# Shaping an antibody against a Campylobacter protease

A phenylalanine sits at the end of a helix in the hydrogenase maturation protease from Campylobacter, just ahead of a cysteine and a proline. It is the landmark of the site addressed here by an antibody Fv, made of heavy (HC) and light (LC) variable domains. Every structure and binding verdict below comes from computation, not measurement.

Target sequence, possibly a single domain: MKKAILCVGNELRGDDAIGIELGKLIEREYSDYKVFYGYDTPEDEVYAIKTYEPDLVLIIDAAVGDDDSLEAEFMQNEAGIAFNTHTLPIHILARFIGEFCPKVLFLALFIKPENFAGIRQGLSNHGEKILKAGFEKFKQLNSILNTKD

Starting Fv: VH: DVQLQESGPSLVKPSQTLSLTCSVTGDSIKSDHWSWIRKFPGNRLEYMGYVTYNGSTNYNPSLKSRISITRDTSKNQYYLDLNSVTTEDTATYYCANVDLEYWGQGTLVTVSA VL: DIVLTQSPATLSVTPGNSVSLSCRASQSVFNFLHWYQQKSHESPRLLIKYGSRLESGIPSRFSGSGSGTDFTLSINSVETEDFGMYFCQQSLVFPYTFGGGTKLEIK

This is the structural model for those sequences.
Amino acid sequence: MKKAILCVGNELRGDDAIGIELGKLIEREYSDYKVFYGYDTPEDEVYAIKTYEPDLVLIIDAAVGDDDSLEAEFMQNEAGIAFNTHTLPIHILARFIGEFCPKVLFLALFIKPENFAGIRQGLSNHGEKILKAGFEKFKQLNSILNTKD
Amino acid sequence: DVQLQESGPSLVKPSQTLSLTCSVTGDSIKSDHWSWIRKFPGNRLEYMGYVTYNGSTNYNPSLKSRISITRDTSKNQYYLDLNSVTTEDTATYYCANVDLEYWGQGTLVTVSA
Amino acid sequence: DIVLTQSPATLSVTPGNSVSLSCRASQSVFNFLHWYQQKSHESPRLLIKYGSRLESGIPSRFSGSGSGTDFTLSINSVETEDFGMYFCQQSLVFPYTFGGGTKLEIK
């Protein structure tokens, strides 16, 4: 099974870097995932992902949710997302990728608006918490995908 | 509107190959991924496998090497071949897209001597 | 394979009453759990995607809840056209799998 990750975010916008940071963690610790860094124009990576011919694509992006208790959740559209950080809606990006990949997953990392306003370096304390939650969710997914029962 | 229609024999003898066709209208089969599902007597459903937009396949291990899913993009059709059938393969067979949003009407295939 | 266990196997209800159908997964499927209705001599019809998303054209008396391993399909004020089989299906781990079904029948 060929698995790809498409990371979305902006490293100059504080916690909006969180999808990129999670991608770096996964790439460092898991060699069976091909990580594509889409930054704030993830559609630019679609050709490279299609050429890789993955059986699964995981899209990772920051979001601002309707509920302050949200941390890291698998999502299938913008329902429950009050604000996203890029110009292309996630459900449209997932549809483009779905034309060549039979399984597309979206992991939303829920950040606070105050933690990505303006130009900032690094993650806030809350961003670090969400990064850990996202990585735990990824590890759960990976364990499930690799179960041989 | 996407529509799917199964066709093929309703009766197959044990040890033979069960062969079915799914005709797709309203969209190109190159635009999605396509699956075969079967429902046994007693209402048990099984996801048999799928073929991708460019012809790659993924098969349920329960069918091992008995299953083959192929396609003909010029006819906008895809196919199921199930080898070495037994009476336990008696089921209603459905074609559907990979995400099971669009289903054919189903065709009952009986495996009997 | 991920085993989906549906309960009850049969549910008898008088039209106008509300019911809940259960689906339990042998391991977490997050929200990758879908509900289908199948009436006699028909193909399955998608009702709910991703645990709780109502499909377009499905009456609002249907709703879904749950995540992880425990999922519920609810039908508020059952109508006569609702009788039939209900299946849950997981789409996280191939081979994708179905529950054994719940038969909803008139009391």

Numbering runs sequentially along each chain, without an antibody scheme. Each variant is built on the best design so far, the current lead, and compared with it.

## CDR-H1 and CDR-L1

Q: What does HC Asp32Phe do in CDR-H1?

A: It is predicted to bind better and becomes the current lead. Neither side chain holds a steady contact with the target. Elsewhere, LC Asp1 moves near target Asp149, a pairing of like charges that should hardly help. The contacts leave this gain unexplained.

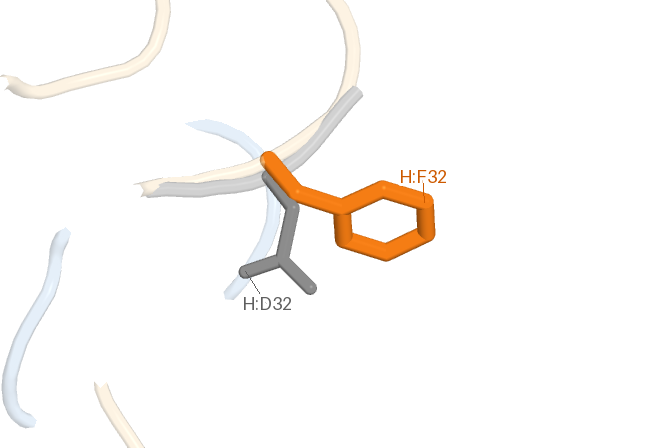
HC Asp32Phe, with the old side chain gray and the new one orange; target residues, blue in these close-ups, are too distant to appear. Only one of the repeated predictions is pictured each time, with dashes for its possible hydrogen bonds; only those that persist from model to model count as bonds in the text.

Q: What about HC His33Phe, one position along?

A: This edit is predicted to be very damaging, and the lead stays. HC His33 hydrogen-bonds to the backbone of target Gly98 and rests against Phe100, Cys101 and Pro102. The variant cannot be placed reliably on the target. Phenylalanine keeps a flat ring but lacks nitrogens, so the loss of that hydrogen bond is a plausible cause.

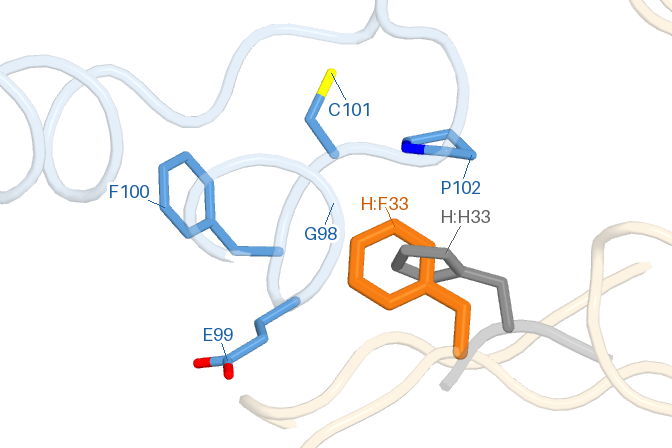
HC His33Phe beside target Gly98, Phe100, Cys101 and Pro102.

Q: How does LC Phe30Asp fare in CDR-L1?

A: It is predicted to bind far worse and is dropped. LC Phe30 lies against target Phe74, Lys137, Gln140, Leu141 and Ile144. Aspartate keeps only Phe74 as a packing partner and forms a salt bridge with Lys137, while LC Leu92 picks up Leu141. One charge pair apparently cannot replace a ring covering this largely nonpolar patch.

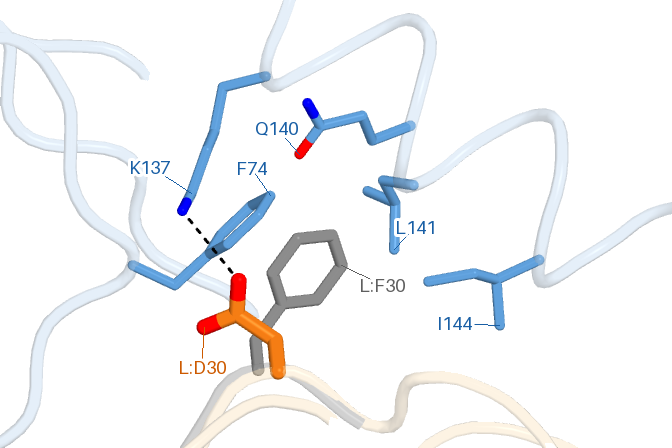
LC Phe30Asp among target Phe74, Lys137, Gln140, Leu141 and Ile144.

Q: What happens with HC His33Phe/Tyr53Lys plus LC Arg53Thr?

A: The predicted effect is strongly negative, and none of the edits is kept. In the lead, HC His33 bonds to the target's Gly98 backbone, HC Tyr53 leans on target Lys50 and Phe100, and LC Arg53 grazes target Gln76 and Asn77. The variant has no dependable binding geometry. Since His33Phe does similar harm alone, the other two edits cannot be judged.

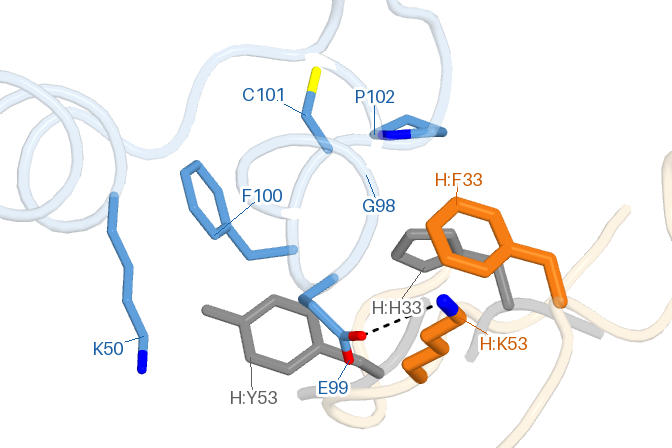
HC His33Phe/Tyr53Lys near target Lys50 and the stretch from Gly98 to Pro102.

Q: What does LC Phe32Tyr change in CDR-L1?

A: It is predicted to be tolerated, with no clear gain, so phenylalanine stays. LC Phe32 contacts target Phe74, Gln76 and Leu105. Tyrosine keeps Phe74 and Leu105, gives up Gln76 and hydrogen-bonds to the backbone of target Phe106. LC Leu92 also reaches Leu105, and LC Asp1 leaves target Asp149. The new bond may merely repay the cost of removing water from the hydroxyl.

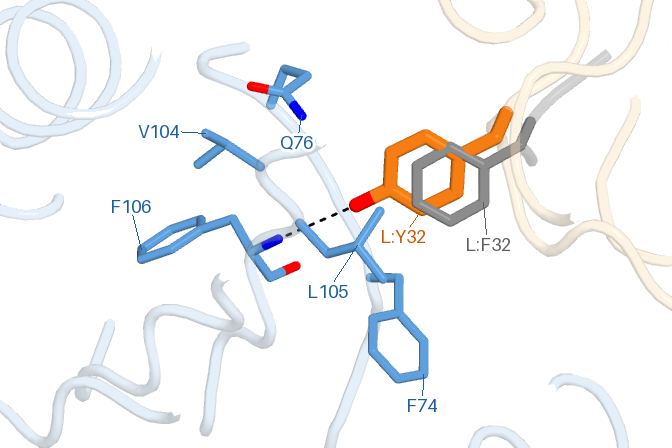
LC Phe32Tyr with target Phe74, Gln76, Leu105 and Phe106.

## CDR-H2 and the target's Glu53 loop

Q: How does HC Asn54Glu turn out?

A: It is predicted to weaken binding sharply and is set aside. HC Asn54 only brushes target Glu53, and with glutamate the model finds no convincing placement. Putting a negative charge beside another probably causes repulsion that the neutral amide avoids.

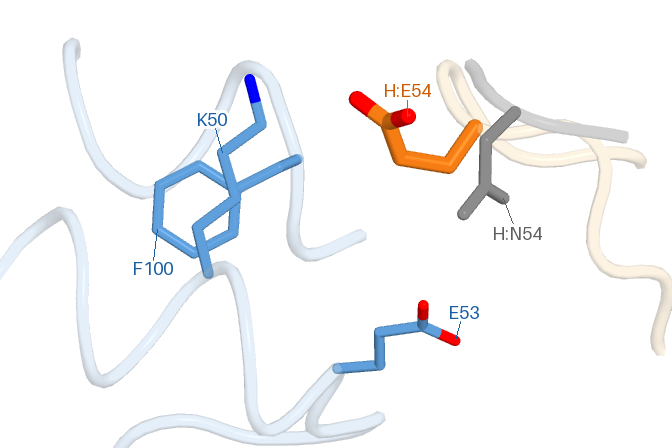
HC Asn54Glu, overlaid on the earlier design's pose, near target Lys50, Glu53 and Phe100.

Q: And HC Ser56Arg, in the same loop?

A: This edit is predicted to be advantageous and joins the current lead. Serine makes no lasting contact. Arginine lies along target Glu53, forms a salt bridge with Asp55 and hydrogen-bonds to the backbone of Phe100. HC Asn54 also gains a hydrogen bond to target Glu53. A long, positive side chain with several donors seems well matched to this acidic loop.

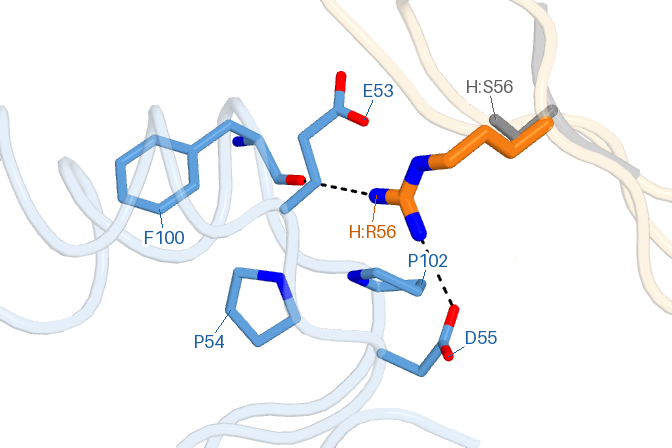
HC Ser56Arg with target Glu53, Asp55 and Phe100.

## Around target Pro102 and Lys103

Q: What comes of HC Tyr50Gly/Thr52Asn together with LC Asn31Gly?

A: The variant is predicted to bind much worse, leaving the lead unchanged. HC Tyr50 and Thr52 both rest on target Pro102, while LC Asn31 hydrogen-bonds to the backbone of target Phe74. After the edits, the Fv's position is uncertain. Two glycines remove contacting side chains and may loosen their loops, but no single edit can be blamed.

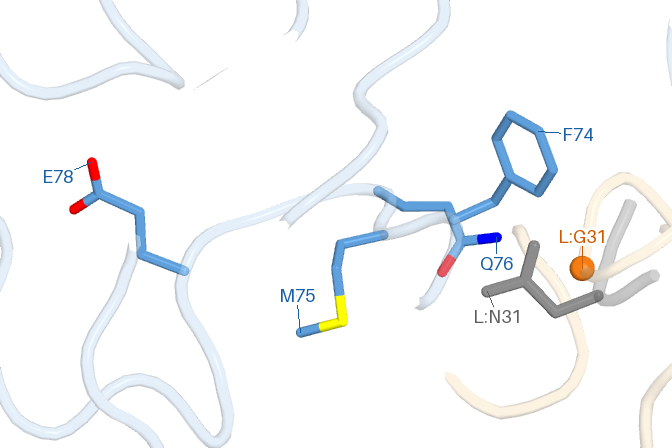
LC Asn31Gly beside target Phe74, Met75, Gln76 and Glu78.

Q: What about HC Val98Leu/Glu101Ser in CDR-H3 with LC Tyr96Glu in CDR-L3?

A: Together they are predicted to strengthen binding, and all three enter the current lead. HC Leu98 settles against target Pro102, which valine only skims. HC position 101 has no steady contact either way, and LC Glu96 only grazes target Lys103, where tyrosine packs.

Elsewhere, HC Arg56 adds a salt bridge to target Glu53 and LC Asn31 a hydrogen bond to target Gln76. HC His33 loses target Cys101 and Pro102, and HC Tyr53 loses target Lys50. Leucine's longer reach may help, but the credit belongs to the set.

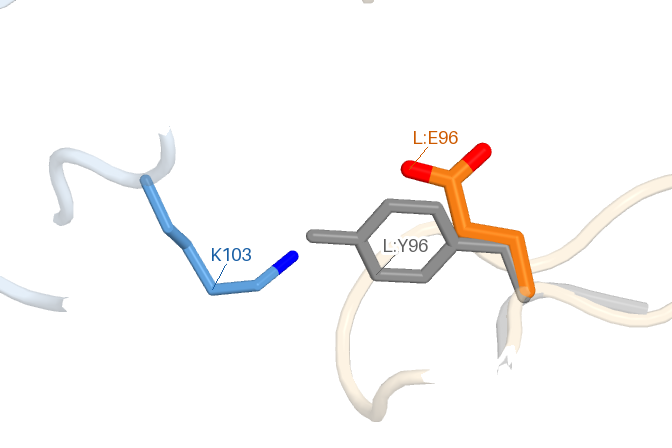
LC Tyr96Glu next to target Lys103.

## CDR-L3 and the target's C-terminal end

Q: What is the effect of LC Val93Asp?

A: It is predicted to leave binding about the same and is not carried forward. Valine lightly touches target Ile144 and Leu145, whereas aspartate forms a salt bridge with target Lys148. At the rim of an interface, water probably competes well enough to make such a pair worth little.

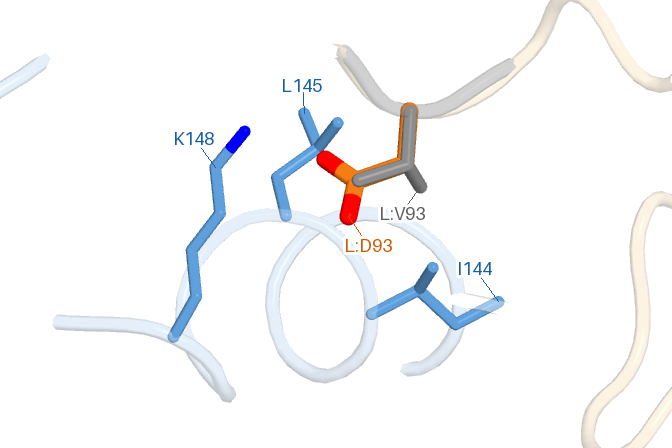
LC Val93Asp near target Ile144, Leu145 and Lys148.

## CDR-H2 and the light-chain loops

Q: How does HC Thr52Ser/Tyr53Lys/Arg56Lys fare?

A: The combination is predicted to be severely damaging and is discarded. In the lead, HC Thr52 skims target Pro102, HC Tyr53 covers target Phe100, and HC Arg56 engages target Glu53, Asp55 and the Phe100 backbone. The variant yields no trustworthy pose. Lysine keeps arginine's charge but not its spread of donors, and it cannot mimic tyrosine's ring. Either loss could matter.

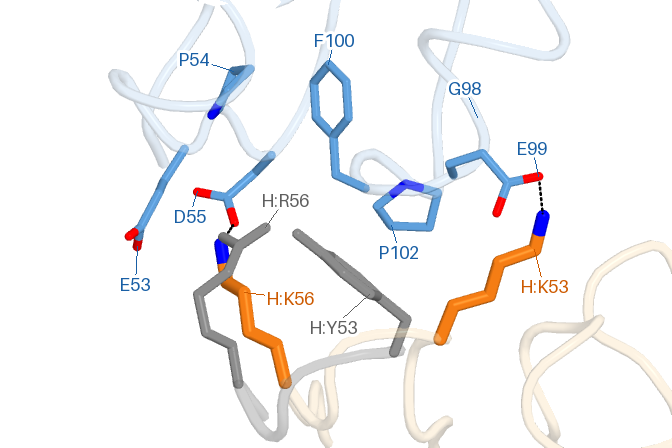
HC Tyr53Lys/Arg56Lys facing target Glu53, Asp55, Phe100 and Pro102.

Q: What does HC Arg56Leu do on its own?

A: The predicted effect is large and negative, so arginine stays. Leucine scarcely reaches target Glu53, and both salt bridges and the bond to the Phe100 backbone disappear. HC Asn54 and LC Asn31 lose their hydrogen bonds to target Glu53 and Gln76, respectively, although LC Arg53 gains contacts with Gln76. The position appears to need arginine's polar tip, which nonpolar bulk cannot supply.

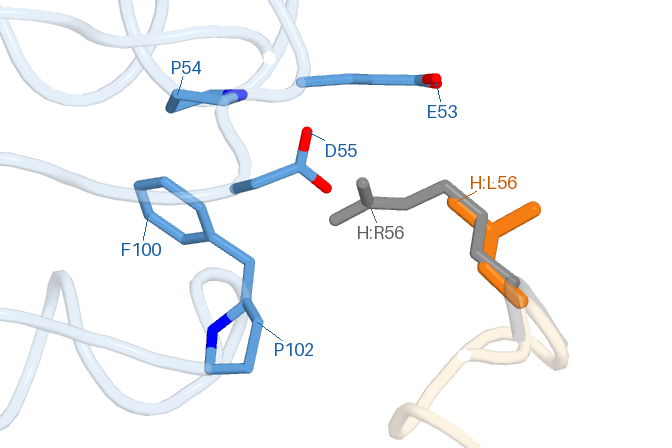
HC Arg56Leu with target Glu53, Asp55 and Phe100.

Q: What happens with LC Ser28Arg in CDR-L1?

A: It is predicted to bind worse and is not kept. Both side chains make only glancing contact with target Gln140 and Ile144, so the local contacts offer no explanation. Farther away, the HC Arg56 salt bridge to target Glu53 and the LC Asn31 bond to target Gln76 vanish, perhaps through a small shift of the Fv.

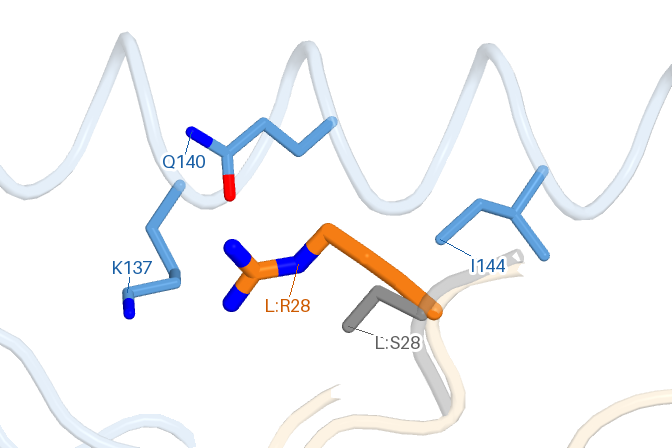
LC Ser28Arg near target Lys137, Gln140 and Ile144.

Q: What about HC Thr52Lys with LC Tyr50Thr/Arg53Ser?

A: These edits are predicted to weaken binding, and the lead holds. HC Lys52 presses on target Pro102 more than threonine does. LC Thr50 retains tyrosine's contact with target Gln76, while LC Ser53 brushes only Asn77. HC Tyr53 and LC Phe32 regain target Lys50 and Gln76, respectively.

However, three polar links go: HC Asn54 to target Glu53, HC Arg56 to target Asp55, and LC Asn31 to target Gln76. They may outweigh the added packing, though the responsible edit is unknown.

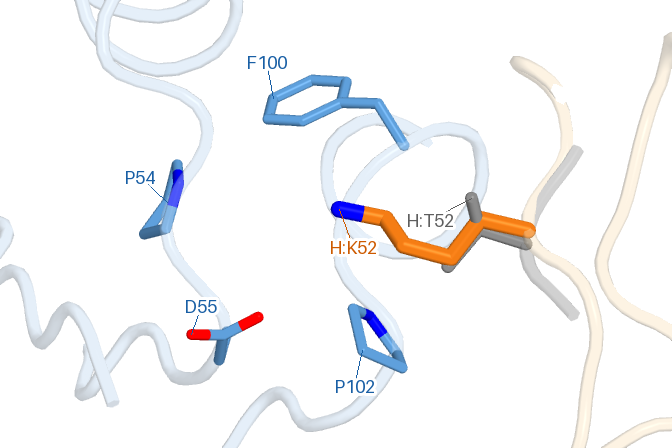
HC Thr52Lys with target Pro54, Asp55, Phe100 and Pro102.

Q: How does HC Tyr53Phe compare?

A: The predicted effect is negative, so tyrosine remains. Tyrosine contacts target Phe100, and phenylalanine adds Lys50 and Glu99, yet HC Arg56 loses its salt bridge to target Glu53. The hydroxyl has no evident bonding partner, so its removal may act indirectly, by repositioning CDR-H2.

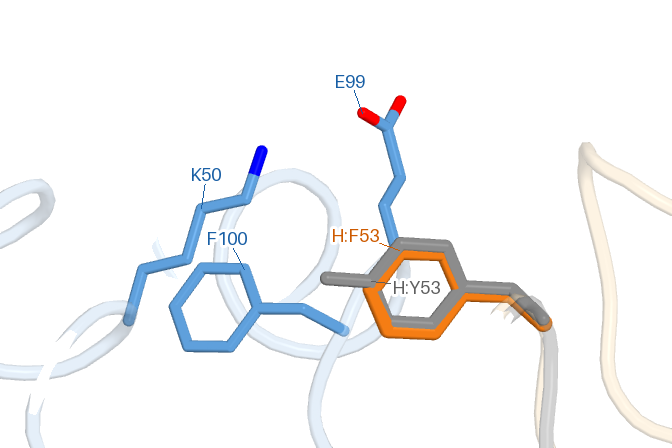
HC Tyr53Phe against target Lys50, Glu99 and Phe100.

## The whole interface

The best design carries HC Asp32Phe/Ser56Arg/Val98Leu/Glu101Ser and LC Tyr96Glu. It is predicted to bind far better than the starting Fv, with a confidently modelled interface.

Final Fv: VH: DVQLQESGPSLVKPSQTLSLTCSVTGDSIKSFHWSWIRKFPGNRLEYMGYVTYNGRTNYNPSLKSRISITRDTSKNQYYLDLNSVTTEDTATYYCANLDLSYWGQGTLVTVSA VL: DIVLTQSPATLSVTPGNSVSLSCRASQSVFNFLHWYQQKSHESPRLLIKYGSRLESGIPSRFSGSGSGTDFTLSINSVETEDFGMYFCQQSLVFPETFGGGTKLEIK

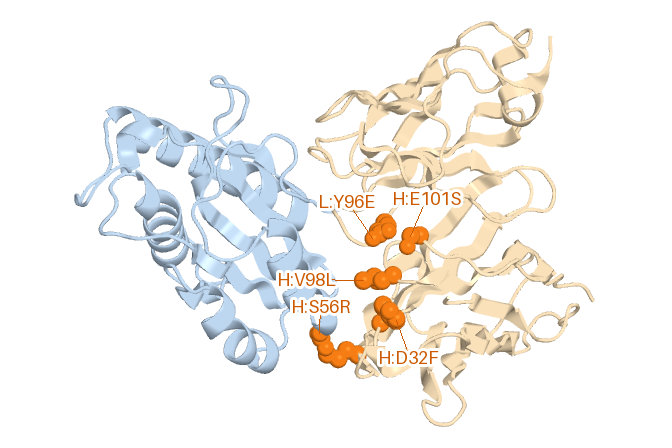
The final complex, with the target pale blue, the binder pale orange and side chains that differ from the start as orange spheres.

On the heavy chain, the predictions favor arginine at 56 for target Glu53 and Asp55, a neutral amide at 54, and histidine at 33 for the target's Gly98 backbone. Tyrosine is preferred at HC 53, against target Phe100. HC Tyr50 and Leu98 cover target Pro102, though neither is tested alone. HC Phe32 is favored for reasons the contacts do not reveal.

On the light chain, they favor phenylalanine at 30 across target Phe74, Leu141 and Ile144, and accept either phenylalanine or tyrosine at 32. In the model, LC Gln27, Asn31 and Ser91 add hydrogen bonds to target Thr147, Phe74/Gln76 and Lys103, respectively, while LC Tyr50 and Leu92 add packing.

The predictions argue against acids at HC 54 and LC 30, phenylalanine at HC 33, leucine at HC 56 and arginine at LC 28. They give little reward for an isolated new bond, or for extra packing that comes with a weaker hold on the target's acidic loop.